The target was an RPN2_C domain-containing protein from Rhabditida.

Target sequence: MRDCLYQDDAVTGEAAGLAMGLVMVGGMQTEAYQEMVQYVCDTQHDKIQRGLRTGIALLAYGQQEEAEKLIAPLLEHKSNSVLRSTAVCMLAMAYAGSGKADVVRRLLAKVAADPNQDVKRFAVIAIGFVLSKLVYFQ

Starting nanobody, numbered sequentially along the chain: QVQLVESGGGLVQPGGSLRLSCAASRSISEYYEVGWYRQAPGKERESVASHIPPFLTLYADSVKGRFTISRDNAKNTVYLQMNSLKPEDTAVYYCTTDDDDGPGLSWGQGTQVTVSS

A model of the two together, with the target as the first chain:
């Protein structure tokens, strides 16, 4: 899995990033987190970045407040929008289906104020993940 | 209004090592990012290394395995250990912190590193 990621081939690398997240879903593995975050910042391939961002977010799946120590420093990163967008995706996964209003308010603040359009777009999607149980039971 | 002063730059042969130091005028909270940027002549400033609490350490691809960022909170000092230096590492190196007083980073004045035979 790691070797496919480091080939930096767009198609193989996207799948490897996502698969690493799925294998470790909700596990919050510190070593994997460090490695994946480093590479999401390094890669020049949009598809690899997309796969890694999702994989990193899956590490936090269902962890809610336990994930906040990892999310909070990235969510307000002043210069790197890739880190901010990754943090938004981590919020989506950490609080998926929780319906927590305070998390929704934080995401709405990103929609309103973040200077980066991708961060805004991911924040809208993240609101959907946080509220997903309410929609599903309609 | 934290003031940052870099030191330890100089002229070094290819393959050599330098350790840069960055003294802060006051304590920087352990919860704030610290980092190093560099700017080569005619080029844009680029991030070299960052420490993002609680444990993330990020490096530019060009310096991974050769450079190490560290901090000593008791001395209010940030370090950059630079090993296996290359001519491409020639630049002015700046210490930075994301200390919580404004929208931007706080910057030092810079220290020159020149890698040449």
């Amino acid at each position: 899995m790691r070797d496919c990621l480091y080939q930096d081939d767009a198609v193989t690398g996207e799948a490897a990033g996502l698969a690493m997240g799925l294998v470790m879903v909700g596990g919050m593995q510190t070593e994997a987190y460090q490695e994946m975050v480093q590479y999401v910042c390094d890669t020049q391939h949009d598809k690899i970045q997309r796969g890694l961002r999702t994989g990193i977010a899956l590490l936090a799946y269902g962890q809610q407040e336990e994930a906040e120590k990892l999310i909070a420093p990235l969510l307000e990163h002043k210069s790197n929008s890739v880190l901010r967008s990754t943090a938004v995706c981590m919020l989506a996964m950490a609080y998926a289906g929780s319906g927590k209003a305070d998390v929704v308010r934080r995401l709405l603040a990103k929609v309103a104020a973040d200077p980066n359009q991708d961060v805004k777009r991911f924040a809208v999607i993240a609101i959907g993940f946080v509220l997903s149980k309410l929609v599903y039971f309609q | 209004q934290v003031q940052l002063v870099e030191s330890g730059g100089g002229l070094v042969q290819p393959g050599g090592s330098l350790r840069l130091s960055c003294a802060a005028s006051r304590s920087i909270s352990e919860y704030y990012e610290v980092g190093w940027y560099r700017q080569a002549p005619g080029k844009e400033r680029e991030s070299v290394a960052s420490h993002i609490p609680p444990f993330l350490t990020l490096y530019a691809d060009s310096v991974k395995g050769r450079f190490t960022i560290s901090r000593d909170n008791a001395k209010n000092t940030v370090y950059l250990q630079m090993n296996s230096l290359k001519p491409e590492d020639t630049a002015v190196y700046y210490c930075t912190t994301d200390d919580d007083d404004g929208p931007g980073l706080s910057w030092g004045q810079g220290t020159q590193v020149t890698v040449s035979s």

All structures and binding effects here were predicted by a model, and none was measured experimentally.

The first design changed F to Y at position 55, in the binder's CDR2. Its predicted binding outlook was positive. F55 had packed against target T30, Y33 and L70. The tyrosine kept T30 and L70 but traded Y33 for K69, while binder L56 gained a contact with target L74. An aromatic ring with a polar tip may suit this partly polar patch. The design became the parent sequence.

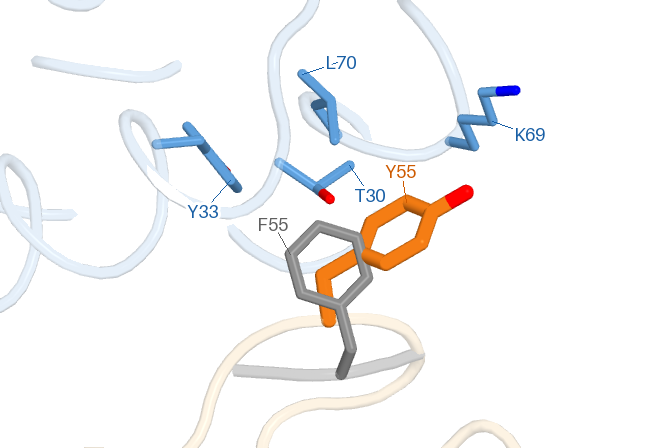
F to Y at position 55, with the old side chain in gray, the new one in orange and target T30, Y33, K69 and L70 in blue. Only one of the repeated predictions is pictured each time, with dashes for its possible hydrogen bonds; the text counts only contacts that most of the models share.

After the mutation of I to L at position 52, in CDR2, the binder was expected to show a large loss in affinity relative to the parent sequence. I52 had rested on target P73 and L74, and the variant could not be placed reliably. Since leucine is similarly hydrophobic, the branching of isoleucine may have mattered for the fit.

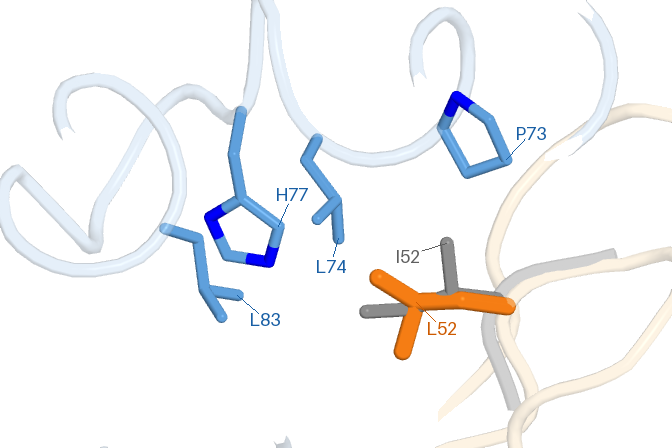
I to L at position 52, with target P73, L74, H77 and L83.

The model suggested that G to Q at position 102, in CDR3, left affinity far lower than before. The glycine backbone had formed a hydrogen bond to target K78, and no dependable complex emerged with glutamine. That contact alone did not explain the loss, since glutamine offers the same backbone groups.

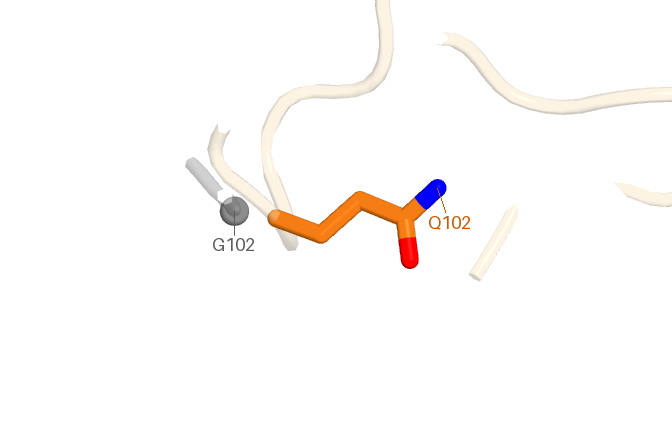
G to Q at position 102, with no target residue near enough to be drawn.

In the calculations, L to Q at position 105, in CDR3, appeared to compromise binding severely. L105 had lain against target K78, whereas the variant's placement was uncertain. Lysine has a long hydrocarbon stem, which leucine may cover better than a polar amide does.

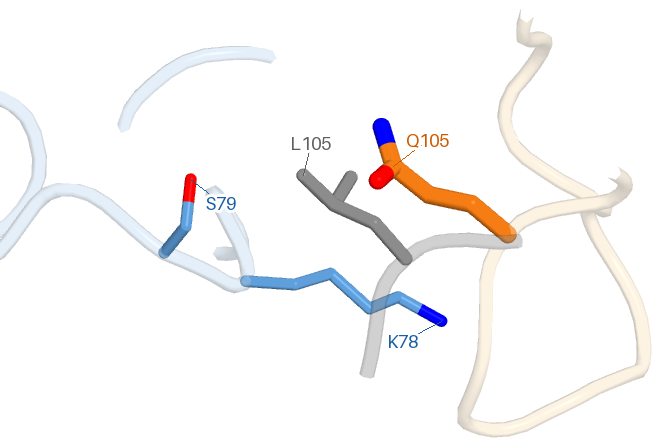
L to Q at position 105, beside target K78 and S79.

Changing D to T at position 98, also in CDR3, seemed to diminish predicted affinity sharply. D98 had packed against target K78 and shared a backbone hydrogen bond with it. The variant had no convincing binding mode, possibly because it lost a well-fitted negative group beside the lysine.

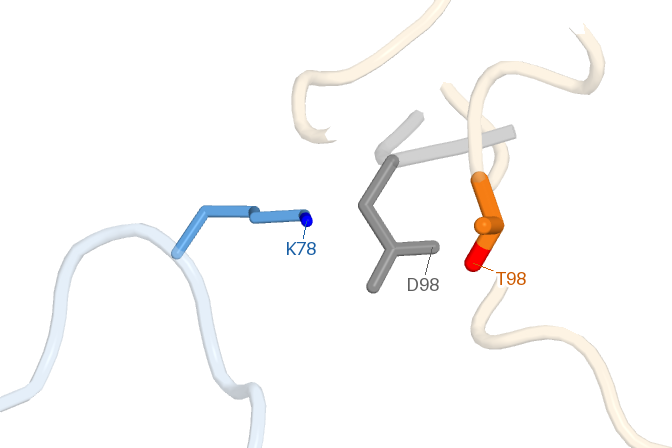
D to T at position 98, beside target K78.

For I to Y at position 52, the modelled binding outlook was strongly negative. The isoleucine's contacts with target P73 and L74 gave way to an unresolved interface. Together with the leucine result, this suggested a site that was selective for side-chain shape.

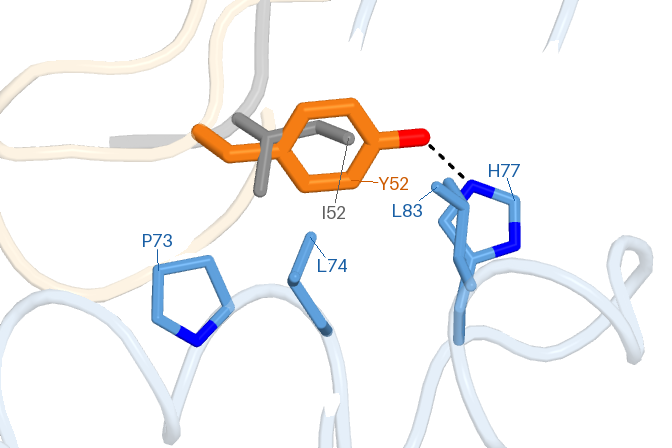
I to Y at position 52, with target P73, L74, H77 and L83.

After P to I at position 54, in CDR2, computed affinity fell far below that of the parent sequence. P54 had only grazed target K69 and P73, yet the variant could not be positioned with confidence. The proline may have mattered more for shaping the loop than for direct contact.

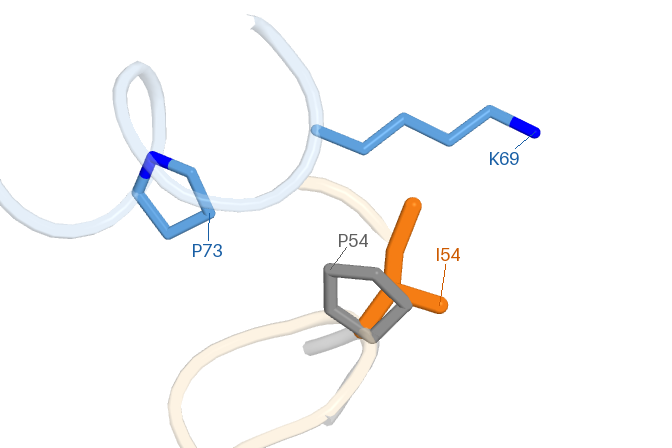
P to I at position 54, near target K69 and P73.

The next design combined three CDR3 mutations: D to E at position 98, P to N at position 103 and G to T at position 104. The model suggested that they left affinity lower than before. Binder D98 and G104 had made backbone hydrogen bonds with target K78, D98 had also packed against it, and P103 had brushed it. The variant gave no reliable complex. The loop may have changed shape around the lysine, but no single mutation could be blamed.

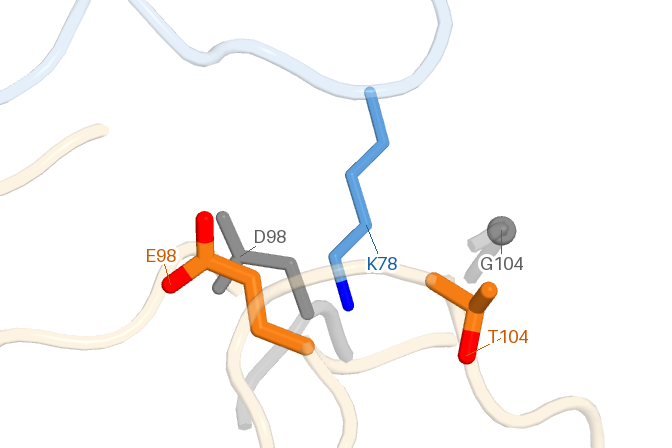
D to E at position 98 and G to T at position 104, overlaid on the parent's pose beside target K78.

According to the predictions, combining L to I at position 58, P to F at position 103 and L to D at position 105 appeared to weaken binding greatly. In CDR2, L58 had packed against target V37 and Q38, while in CDR3, L105 and, marginally, P103 had met target K78. The variant's bound arrangement was unclear. Two parts of the interface changed at once, so their effects could not be separated.

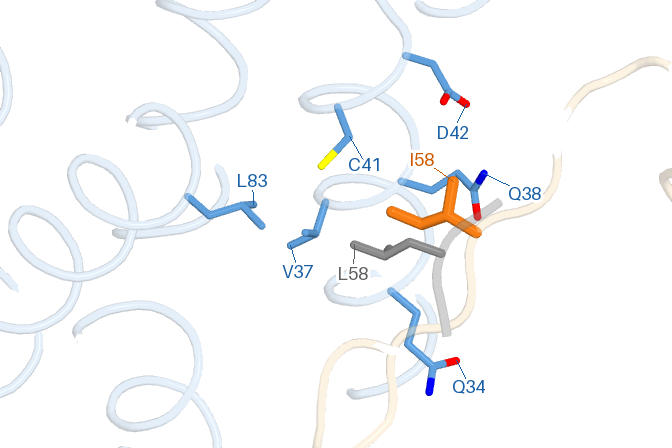
L to I at position 58, with target residues including V37, Q38 and C41.

Together, E to P at position 33 in CDR1, T to V at position 57 and Y to Q at position 59, both in CDR2, seemed to enhance predicted affinity. Binder E33 had touched target H77 and hydrogen-bonded to it. Proline gave up that bond but packed against both P73 and H77, where a compact nonpolar ring could plausibly fit. Positions 57 and 59 kept their backbone hydrogen bonds to target Q34 and Q38, respectively.

Nearby, binder I52, P54 and Y55 gained contacts with target H77, L70 and Y33, respectively, while binder Y55 lost target K69 and binder L56 lost target L74. No mutation could be credited individually, and all three were carried into the parent sequence.

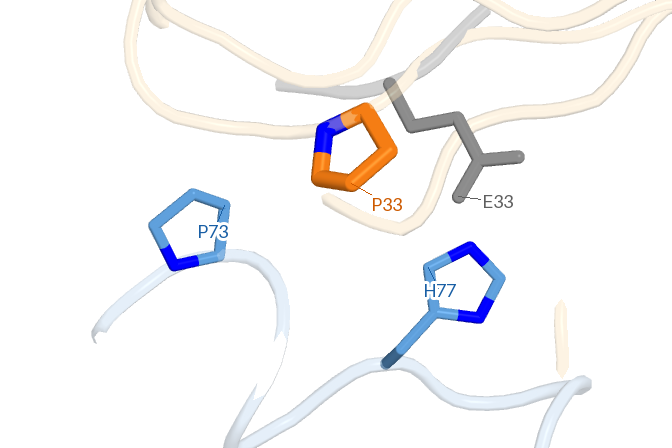
E to P at position 33, with target P73 and H77.

For L to S at position 58, the computed binding outlook was very unfavorable. Leucine had covered target V37 and Q38, and the serine variant found no trustworthy placement. A small polar side chain probably could not replace that packing against the helix.

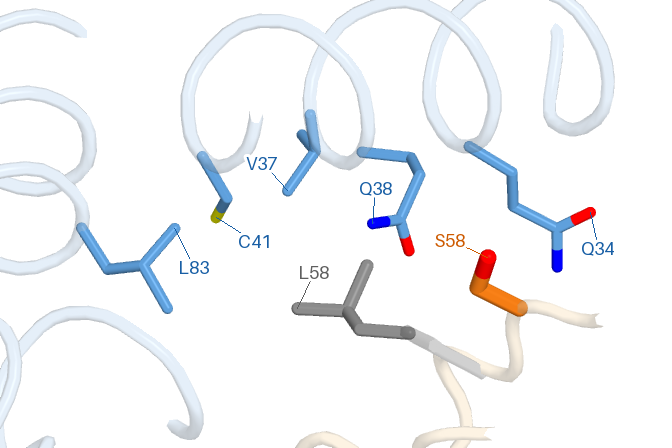
L to S at position 58, with target Q34, V37, Q38, C41 and L83.

After L to F at position 56, L to I at position 58 and L to Y at position 105, the binder was predicted to have much less affinity than the parent sequence. L56 had contacted target Y33, Q34 and V37, L58 target V37 and Q38, and L105 target K78 and S79. The new interface could not be established. Added bulk or altered branching may have spoiled the fit, though none of these mutations was tried alone.

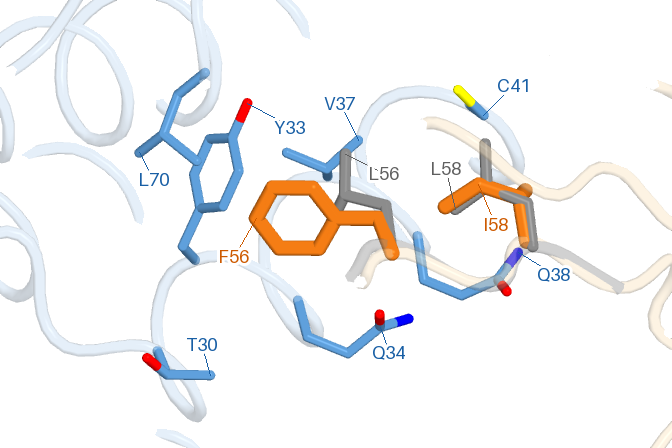
L to F at position 56 and L to I at position 58, overlaid on the parent's pose near target Y33, Q34, V37 and Q38.

The model suggested that G to D at position 102 left affinity higher than before. Aspartate retained the backbone hydrogen bond to target K78, although binder G104 lost its own. The contacts did not account for the gain, but attraction to the positively charged lysine might explain why aspartate helped where neutral glutamine had not. The mutation joined the parent sequence.

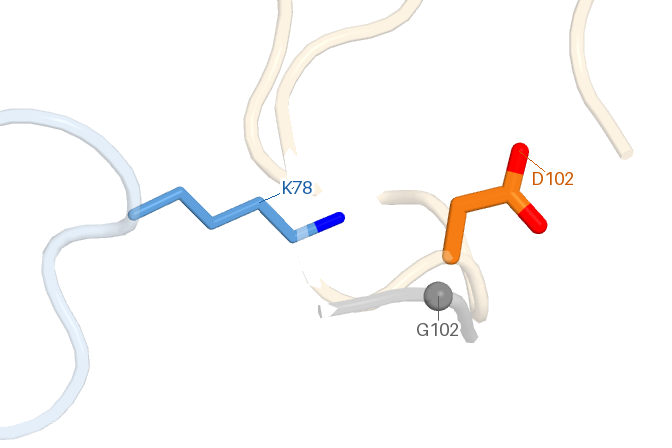
G to D at position 102, beside target K78.

In the calculations, L to D at position 58 appeared to impair binding badly. Leucine's packing against target V37 and Q38 was replaced by no well-defined interface. A charged group probably suited this surface poorly, and, as with serine, the nonpolar bulk was gone.

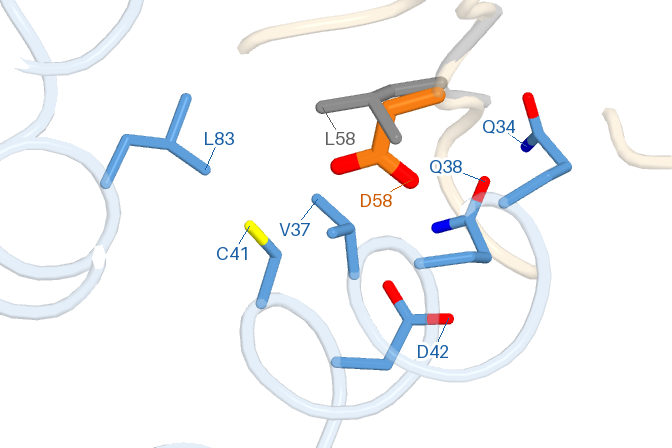
L to D at position 58, overlaid on the parent's pose near target V37, Q38, C41 and D42.

The combination of I to R at position 52, L to P at position 56 and D to L at position 98 seemed to reduce modelled affinity drastically. I52 had met target P73 and L74, L56 had met target Y33, Q34 and V37, and D98 had packed against target K78 and hydrogen-bonded to its backbone. No credible complex was obtained. A charge on a nonpolar patch, a constrained backbone or the loss of an acid could each have contributed.

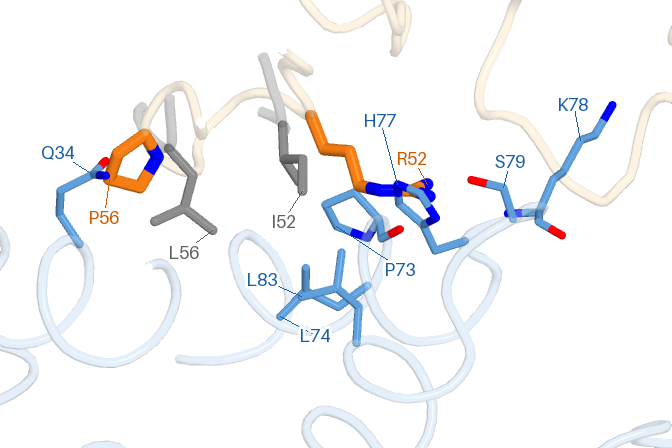
I to R at position 52 and L to P at position 56, overlaid on the parent's pose with target residues including Q34, P73, L74 and H77.

The best design overall carried E to P at position 33, F to Y at position 55, T to V at position 57, Y to Q at position 59 and G to D at position 102. It was predicted to bind far better than the starting nanobody, and its interface was modelled with confidence.

Final sequence: QVQLVESGGGLVQPGGSLRLSCAASRSISEYYPVGWYRQAPGKERESVASHIPPYLVLQADSVKGRFTISRDNAKNTVYLQMNSLKPEDTAVYYCTTDDDDDPGLSWGQGTQVTVSS

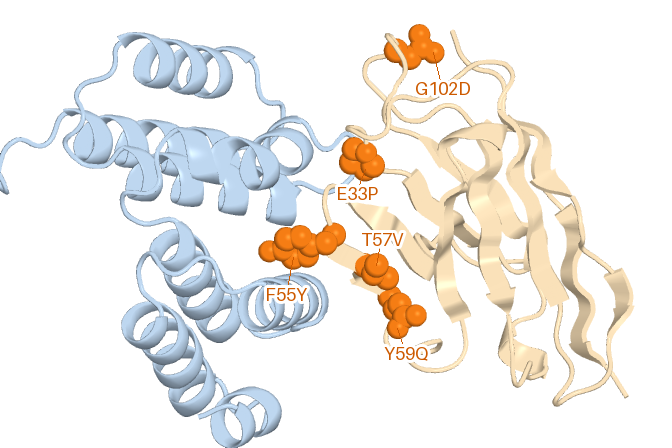
The whole final complex, with the target in pale blue, the binder in pale orange and the side chains that differ from the start as orange spheres.

The predictions favored a closely fitted, largely nonpolar CDR2 against the target's helices: isoleucine at 52 on P73 and L74, proline at 54 on L70, tyrosine at 55 on T30, Y33 and L70, and leucines at 56 and 58 around V37. Position 56 was varied only in combinations. Binder positions 57 and 59 bonded through the backbone and accepted new side chains, alongside a proline at 33. In the framework, binder K64 formed a salt bridge with target D42 and binder Y37 hydrogen-bonded to target S79, but neither was varied.

Around target K78, the predictions favored aspartates at binder positions 98 and 102 and leucine at 105. They argued against reshaping I52 even conservatively, replacing P54 with isoleucine, placing small polar or acidic residues at 58, and using threonine at 98 or glutamine at 102 or 105.